User: The target is a sensor histidine kinase from Microbacteriaceae.

Target sequence: TSPAPSADSLGDALRRLGDRFARETGMRVEVAASDATLARDVQVVLLRCAQEGLANVRKHSGAAAARITLLTADAAELRIRDDGRGLGGISIDDDRGFGLAGMRERVALVGGTLTVTDGDSPGTDLTVRIPLVREKESAP

Starting minibinder: QLTKEDAKLAIQEFLLNFMSKKEAKKFLKGYNIDVNAVDSLDKKKSKKKFDKKVKDAVKIYKKTGSQFDLPSEIQDALDILELEN

Predicted starting complex, target first:
Amino acid sequence: TSPAPSADSLGDALRRLGDRFARETGMRVEVAASDATLARDVQVVLLRCAQEGLANVRKHSGAAAARITLLTADAAELRIRDDGRGLGGISIDDDRGFGLAGMRERVALVGGTLTVTDGDSPGTDLTVRIPLVREKESAP
Amino acid sequence: QLTKEDAKLAIQEFLLNFMSKKEAKKFLKGYNIDVNAVDSLDKKKSKKKFDKKVKDAVKIYKKTGSQFDLPSEIQDALDILELEN
């Protein structure tokens, strides 16, 4: 039988998300997602975080380009980077339409962390990291 | 927790309450969801109540066409369907 959709489906969903975002905004979007077997709830959280990260890029960055990466090793690490202005002294934790409180809550439920910083170049770097300790269905 | 069937029903209820058949077919095609699902929902009386947050989000979505302006519960449902493909 075919493998569970989780092995490839998050990467494909991220690529479709990027394509839709590019069509809606005119921005250039790159997606580089490694394949990995991830629990379904982790996949849902990561896809939602990518959506919220791109929504923030659209609303706040002034960017011409964005990049979505997903790397999996000892953790699943999703990063949304853009080439816009960055944080520039604006509090990203402000509830003025950034959506981060809900995103942190979702990420925490699967044992992960969310950080938002200025990147090394212009732009903002949103990172979600979820440890990939494969344990039985019992919650932490 | 949201099953594929629950996600599909949530999308169907949303479309029935907020979109014409033409708009619903366009929406479903954009997400590669079977457009015939709308025709099979021949019920003219979804009385599901939607709160103000949902109604406000729909107004914005209709102006922008952006997936990011959809109500959050609809985005969740679409995510489930995307990951099941």
């Amino acid at each position: 039988t075919s493998p569970a959709p989780s092995a490839d489906s998050l990467g494909d969903a991220l690529r479709r998300l990027g394509d839709r975002f590019a069509r809606e905004t005119g921005m250039r979007v790159e997606v580089a997602a490694s394949d990995a077997t991830l629990a379904r709830d982790v996949q849902v959280v990561l896809l939602r975080c990518a959506q919220e990260g791109l929504a923030n890029v659209r609303k706040h960055s002034g960017a011409a380009a964005a990049r979505i990466t997903l790397l999996t090793a000892d953790a699943a690490e999703l990063r949304i980077r853009d080439d816009g202005r960055g944080l520039g002294g604006i509090s990203i934790d402000d509830d003025r339409g950034f959506g981060l409180a809900g995103m942190r809550e979702r990420v925490a439920l699967v044992g992960g962390t969310l950080t938002v910083t200025d990147g090394d170049s212009p732009g903002t770097d949103l990172t979600v990291r979820i440890p990939l300790v494969r344990e039985k269905e019992s919650a932490p | 927790q949201l099953t594929k069937e629950d996600a599909k029903l949530a999308i169907q209820e949303f479309l029935l309450n907020f979109m014409s058949k033409k708009e619903a077919k366009k929406f479903l095609k954009g997400y590669n969801i079977d457009v015939n699902a709308v025709d099979s929902l021949d019920k003219k009386k979804s009385k599901k109540k939607f709160d103000k947050k949902v109604k406000d989000a729909v107004k914005i979505y209709k102006k922008t066409g952006s997936q990011f302006d959809l109500p959050s519960e609809i985005q969740d449902a679409l995510d489930i369907l995307e990951l099941e493909n």

Advisor: All structures and binding outcomes here are computed predictions, not measurements.

User: What does p.Glu82Pro + p.Glu84Arg do to the binder?

Advisor: In binder helix 5, Glu82 forms salt bridges with target Arg16 and Arg20, and Glu84 with target Arg40. The pair is predicted to be very harmful, so the starting design remains the reference. The candidate cannot be placed reliably. Proline may distort the helix and arginine may repel Arg40, but their effects are not separated.

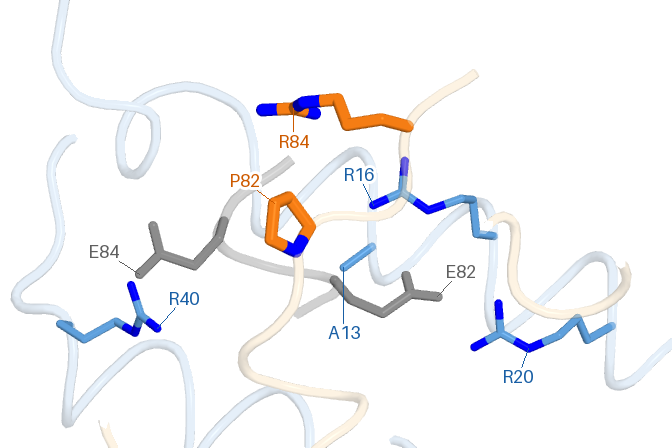
Binder p.Glu82Pro + p.Glu84Arg is overlaid on the reference pose, with old side chains gray, new ones orange, and target Ala13, Arg16, Arg20 and Arg40 blue. In every panel, a dashed line is a polar contact in that particular model; the text goes by what most predictions agree on, which may be fewer bonds.

User: What about p.Asp79Arg + p.Leu83Tyr?

Advisor: Also in helix 5, Asp79 touches target Leu47, pairs with Arg48 and hydrogen-bonds to Gln51, while Leu83 nestles among target Leu10, Gln43, Val44 and Leu47. This candidate is a much poorer predicted binder. No dependable pose emerges, perhaps because both replacements are too bulky and the arginine faces another positive charge.

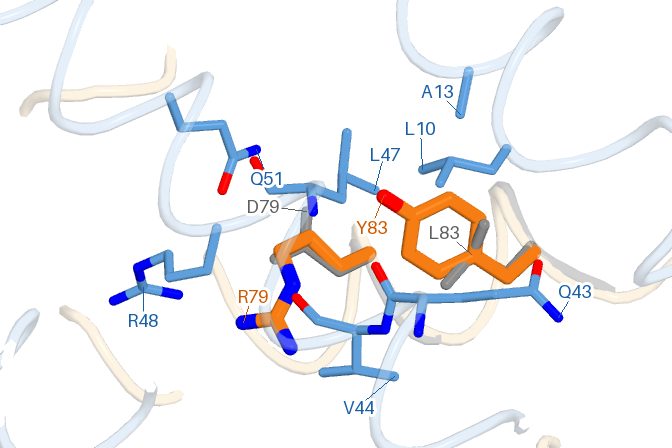
Binder p.Asp79Arg + p.Leu83Tyr is overlaid on the reference pose near target Leu10, Val44, Leu47 and Arg48.

User: And p.Phe68Asn + p.Asp79Tyr?

Advisor: Binder Phe68 reaches from a loop to target Phe21, Gln51, Leu54 and Ala55, and Asp79 pairs with target Arg48. The combination is computed to be unfavorable. Its placement is uncertain; lost hydrophobic contact at 68 or crowding at 79 could be responsible.

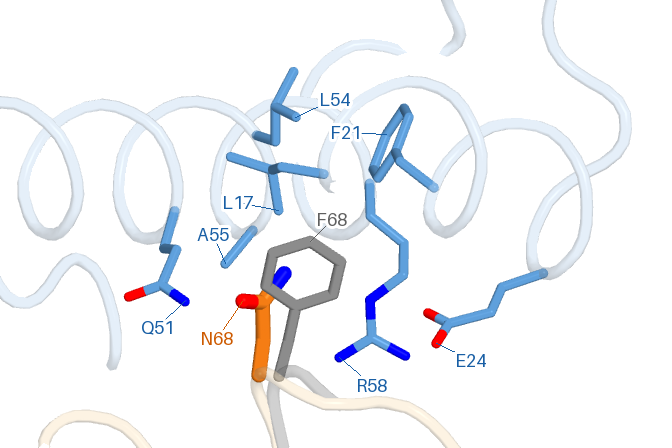
Binder p.Phe68Asn is overlaid on the reference pose near target Phe21, Gln51, Leu54 and Ala55.

User: How does p.Asp76Arg + p.Glu84His fare?

Advisor: From helix 5, Asp76 bridges target Arg48 and Arg106, while Glu84 pairs with target Arg40. These changes are predicted to be strongly harmful. There is no reliable pose, plausibly because they remove acids facing arginines and add a repelling charge.

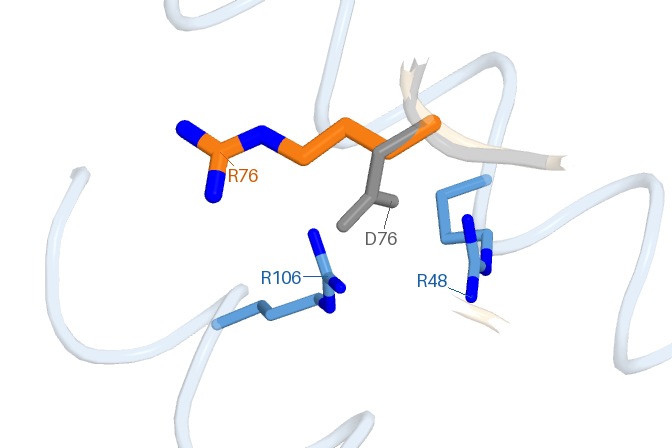
Binder p.Asp76Arg is overlaid on the reference pose beside target Arg48 and Arg106.

User: What happens with p.Asp79Glu alone?

Advisor: Binder Asp79 sits against target Leu47, Arg48 and Gln51. Lengthening it gives a poorer predicted binder, with no trustworthy placement. Since the charge is unchanged, limited room is a likely explanation.

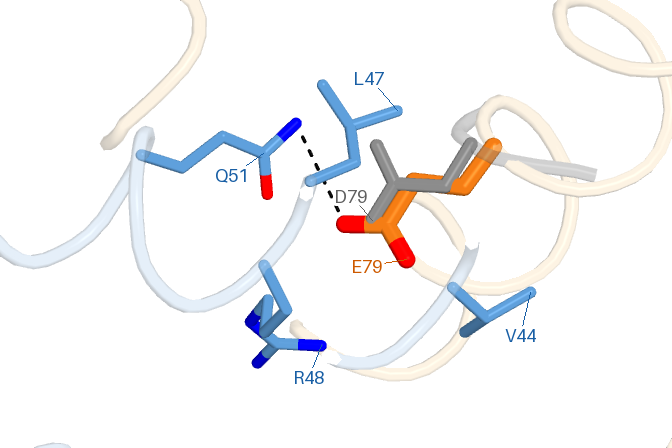
Binder p.Asp79Glu is shown with target Val44, Leu47, Arg48 and Gln51.

User: And p.Gly65Asp + p.Leu83Tyr?

Advisor: Binder loop residue Gly65 only grazes target Glu24, and Leu83 occupies the patch around target Leu10 and Leu47. The pair is computed to be highly unfavorable, and its pose is unresolved. Tyrosine may again fit badly, although an acid near Glu24 could also hurt.

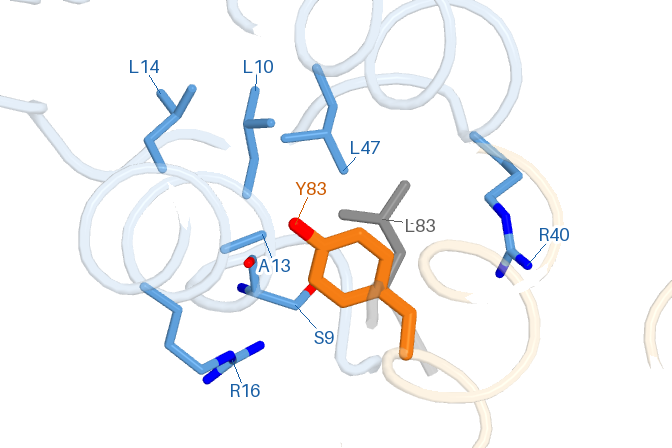
Binder p.Leu83Tyr is overlaid on the reference pose near target Leu10, Ala13 and Leu47.

User: What about p.Tyr31Leu + p.Phe68Leu?

Advisor: Both are binder loop residues: Tyr31 rests against target Arg20, and Phe68 against the patch around target Phe21. The candidate is a far poorer predicted binder. It has no convincing pose, suggesting that leucine cannot replace the broad aromatic surface at one or both sites.

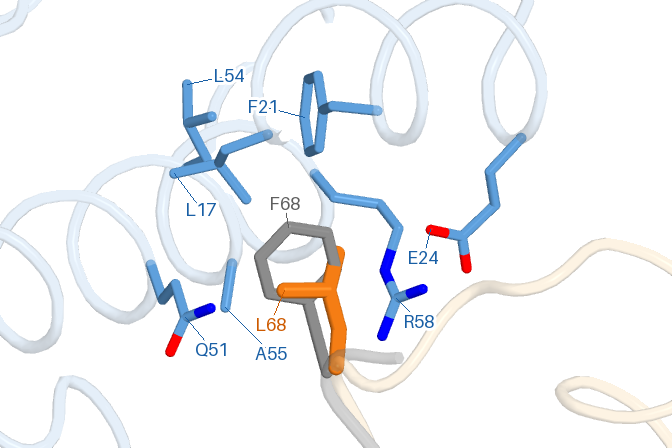
Binder p.Phe68Leu is shown with target Leu17, Phe21, Leu54 and Ala55.

User: How about p.Lys55Leu + p.Gln67Glu?

Advisor: Lys55, in binder helix 4, has no lasting target contact, while loop residue Gln67 hydrogen-bonds with target Arg20 and Glu24. The pair is predicted to be very helpful, and this candidate becomes the reference.

Glu67 forms a salt bridge with Arg20, and Leu55 stays off the interface. Binder Ser72 and Gln75 gain contacts with target Arg48, Tyr31 loses target Arg20, and Phe68 trades target Gln51 and Leu54 for Glu24. The new charge pair is a plausible contributor, but neither change is tested alone.

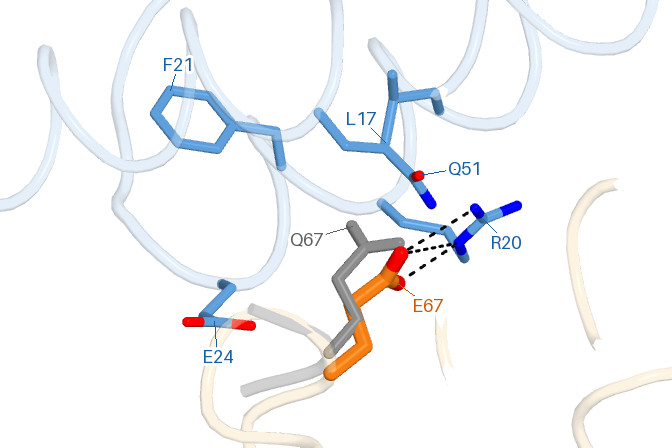
Binder p.Gln67Glu is shown with target Arg20, Phe21 and Glu24.

User: What does p.Phe68Glu + p.Pro71Trp do?

Advisor: Binder Phe68 now lies against target Leu17, Phe21, Glu24 and Ala55; loop residue Pro71 makes no consistent contact. The result is computed to be strongly unfavorable. Without a reliable pose, I can only suggest that a charge suits this largely hydrophobic patch badly, or that losing proline reshapes the loop.

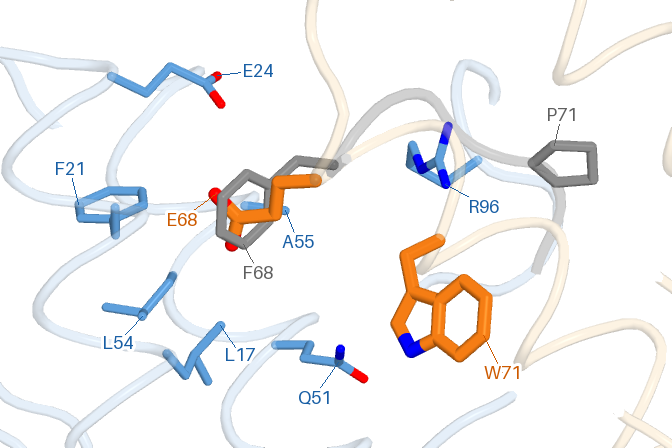
Binder p.Phe68Glu + p.Pro71Trp is overlaid on the reference pose near target Leu17, Phe21, Glu24 and Arg96.

User: And p.Asp79Ala?

Advisor: In the reference, binder Asp79 touches target Leu47 and hydrogen-bonds to Gln51, but no longer has its salt bridge to Arg48. Alanine gives a better predicted binder and is carried forward. It fits against Leu47 and Arg48, and binder Phe68 regains target Gln51. A small side chain seems to suit this spot, consistent with the setbacks in candidates carrying glutamate, arginine or tyrosine here.

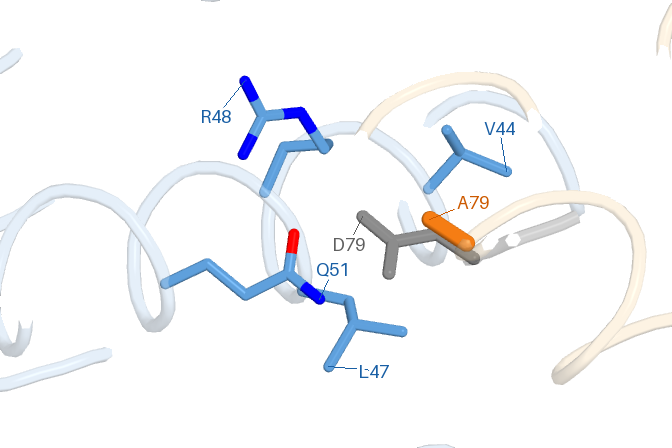
Binder p.Asp79Ala is shown with target Val44, Leu47, Arg48 and Gln51.

User: What about p.Asp6Glu + p.Gln75Lys?

Advisor: Asp6, in binder helix 1, has no stable target contact; Gln75, in helix 5, hydrogen-bonds to target Arg48. The pair is predicted to be harmless but no improvement, so the reference stands. Glu6 remains uninvolved. Lys75 forms a salt bridge with target Glu52 while lying against the positive Arg48, and these effects may cancel.

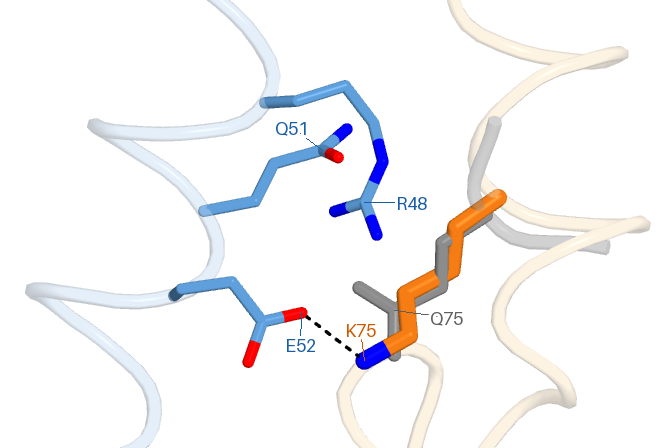
Binder p.Gln75Lys is shown with target Arg48, Gln51 and Glu52.

User: And p.Ser40Asn?

Advisor: Ser40, in binder helix 3, has no regular partner on the target. The change is computed to be neutral and is not kept. Asparagine finds no partner either, which probably explains the outcome.

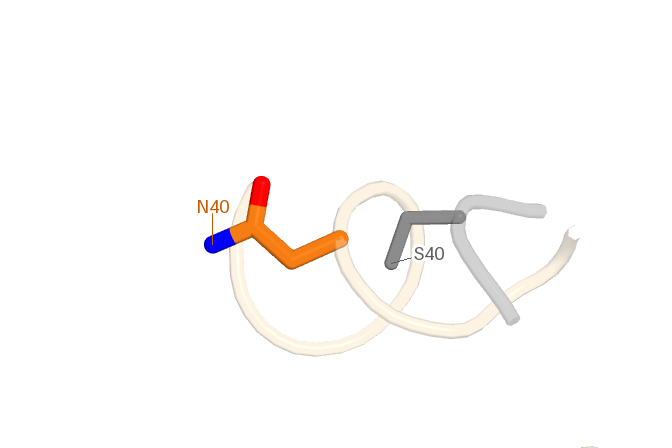
Binder p.Ser40Asn is shown with no target residue near enough to draw.

User: How does p.Val38Ile + p.Gln75Lys compare?

Advisor: Val38, in binder helix 3, is off the interface, while Gln75 contacts target Arg48. This is about as good a predicted binder as the reference, which stays. Ile38 makes no lasting contact, and binder Phe68 loses target Gln51. At Lys75, attraction to target Glu52 may again offset repulsion from Arg48.

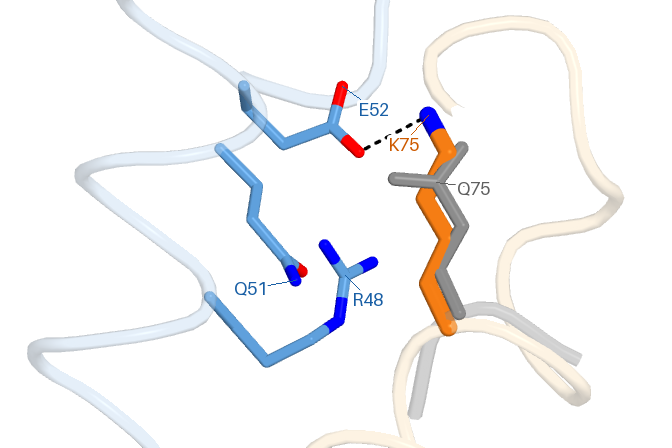
Binder p.Gln75Lys is shown in this candidate beside target Arg48, Gln51 and Glu52.

User: What happens with p.Lys4Glu?

Advisor: Lys4, in binder helix 1, has no persistent target contact. Reversing its charge is predicted to be harmless, without a gain, and is not adopted. Glu4 only brushes target Arg40, apparently too lightly to matter.

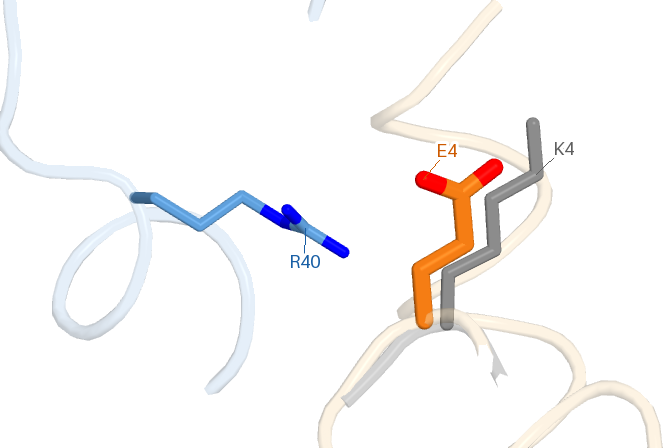
Binder p.Lys4Glu is shown with target Arg40.

User: And p.Glu82Asp + p.Leu83Ile?

Advisor: Binder Glu82 touches target Ala13 and pairs with Arg16 and Arg20; Leu83 meets target Leu10, Gln43, Val44 and Leu47. The combination is computed to be favorable and becomes the reference.

Asp82 keeps the Arg16 salt bridge and adds a backbone hydrogen bond to it, while Ile83 retains leucine's partners and adds target Ser9. Target Arg20 loses its bridge to position 82 but gains a backbone hydrogen bond with binder Gly30, and binder Ser72 loses its bond to target Arg48. The helix end may fit more snugly, though neither change can be credited alone.

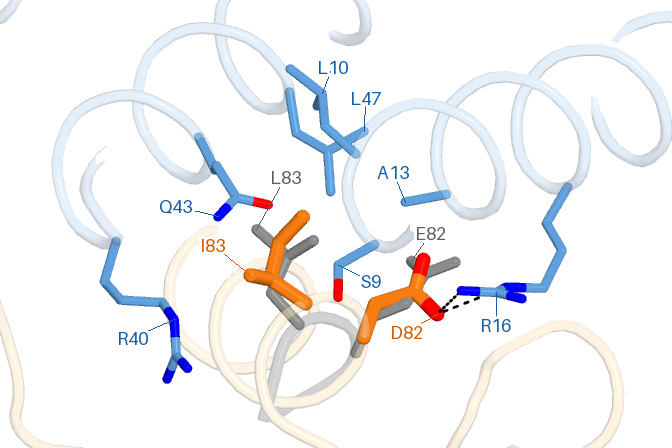
Binder p.Glu82Asp + p.Leu83Ile is shown with target Ser9, Leu10, Arg16, Gln43 and Leu47.

User: What about p.Glu67Phe + p.Asp82Glu?

Advisor: Binder Glu67 pairs with target Arg20 but lies near the like-charged Glu24, and Asp82 pairs with target Arg16. This candidate is a poorer predicted binder and is dropped. Phe67 leans on Arg20 and Gln51 of the target, with a backbone hydrogen bond to Glu24, while Glu82 still bridges to Arg16. Losing the Arg20 salt bridge, along with hydrogen bonds from binder Gly30 to Arg20 and binder Ser66 to target Arg58, probably outweighs the new packing.

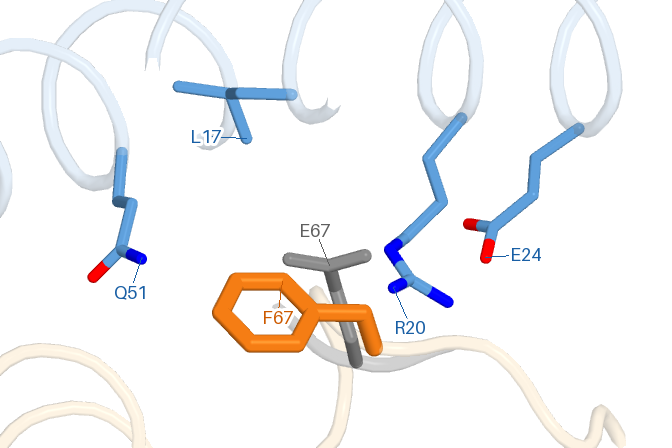
Binder p.Glu67Phe is shown with target Leu17, Arg20, Glu24 and Gln51.

User: Which design is best overall?

Advisor: It carries p.Lys55Leu + p.Gln67Glu + p.Asp79Ala + p.Glu82Asp + p.Leu83Ile. It is a far better predicted binder than the start, with a confidently modelled interface.

Final sequence: QLTKEDAKLAIQEFLLNFMSKKEAKKFLKGYNIDVNAVDSLDKKKSKKKFDKKVLDAVKIYKKTGSEFDLPSEIQDALAILDIEN

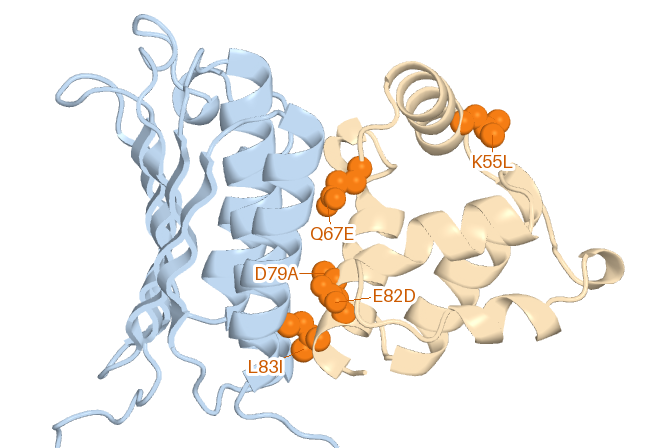
The whole final complex shows the target in pale blue and the binder in pale orange, with side chains that differ from the start as orange spheres.

User: What does this target want from a binder?

Advisor: The predictions favor hydrophobic anchors surrounded by acids that meet the target's arginines. The anchors are aromatic Phe68, against target Leu17, Phe21, Leu54 and Ala55, and aliphatic Ile83, against target Leu10, Val44 and Leu47. Between them, binder position 79 does best with a small alanine, the preference most directly supported by single changes.

Among the binder's acids, Glu67 meets target Arg20, Asp69 meets Arg58, Asp76 meets Arg48 and Arg106, Asp82 meets Arg16, and Glu84 meets Arg40. The changes tried at binder positions 4, 6, 38, 40 and 75 make little difference.

The predictions argue against longer side chains at 79. With less certainty, because the changes come in pairs, they also disfavor replacing Phe68, removing the acid at 67, or placing proline at 82, tyrosine at 83, or arginine at 76 or 84.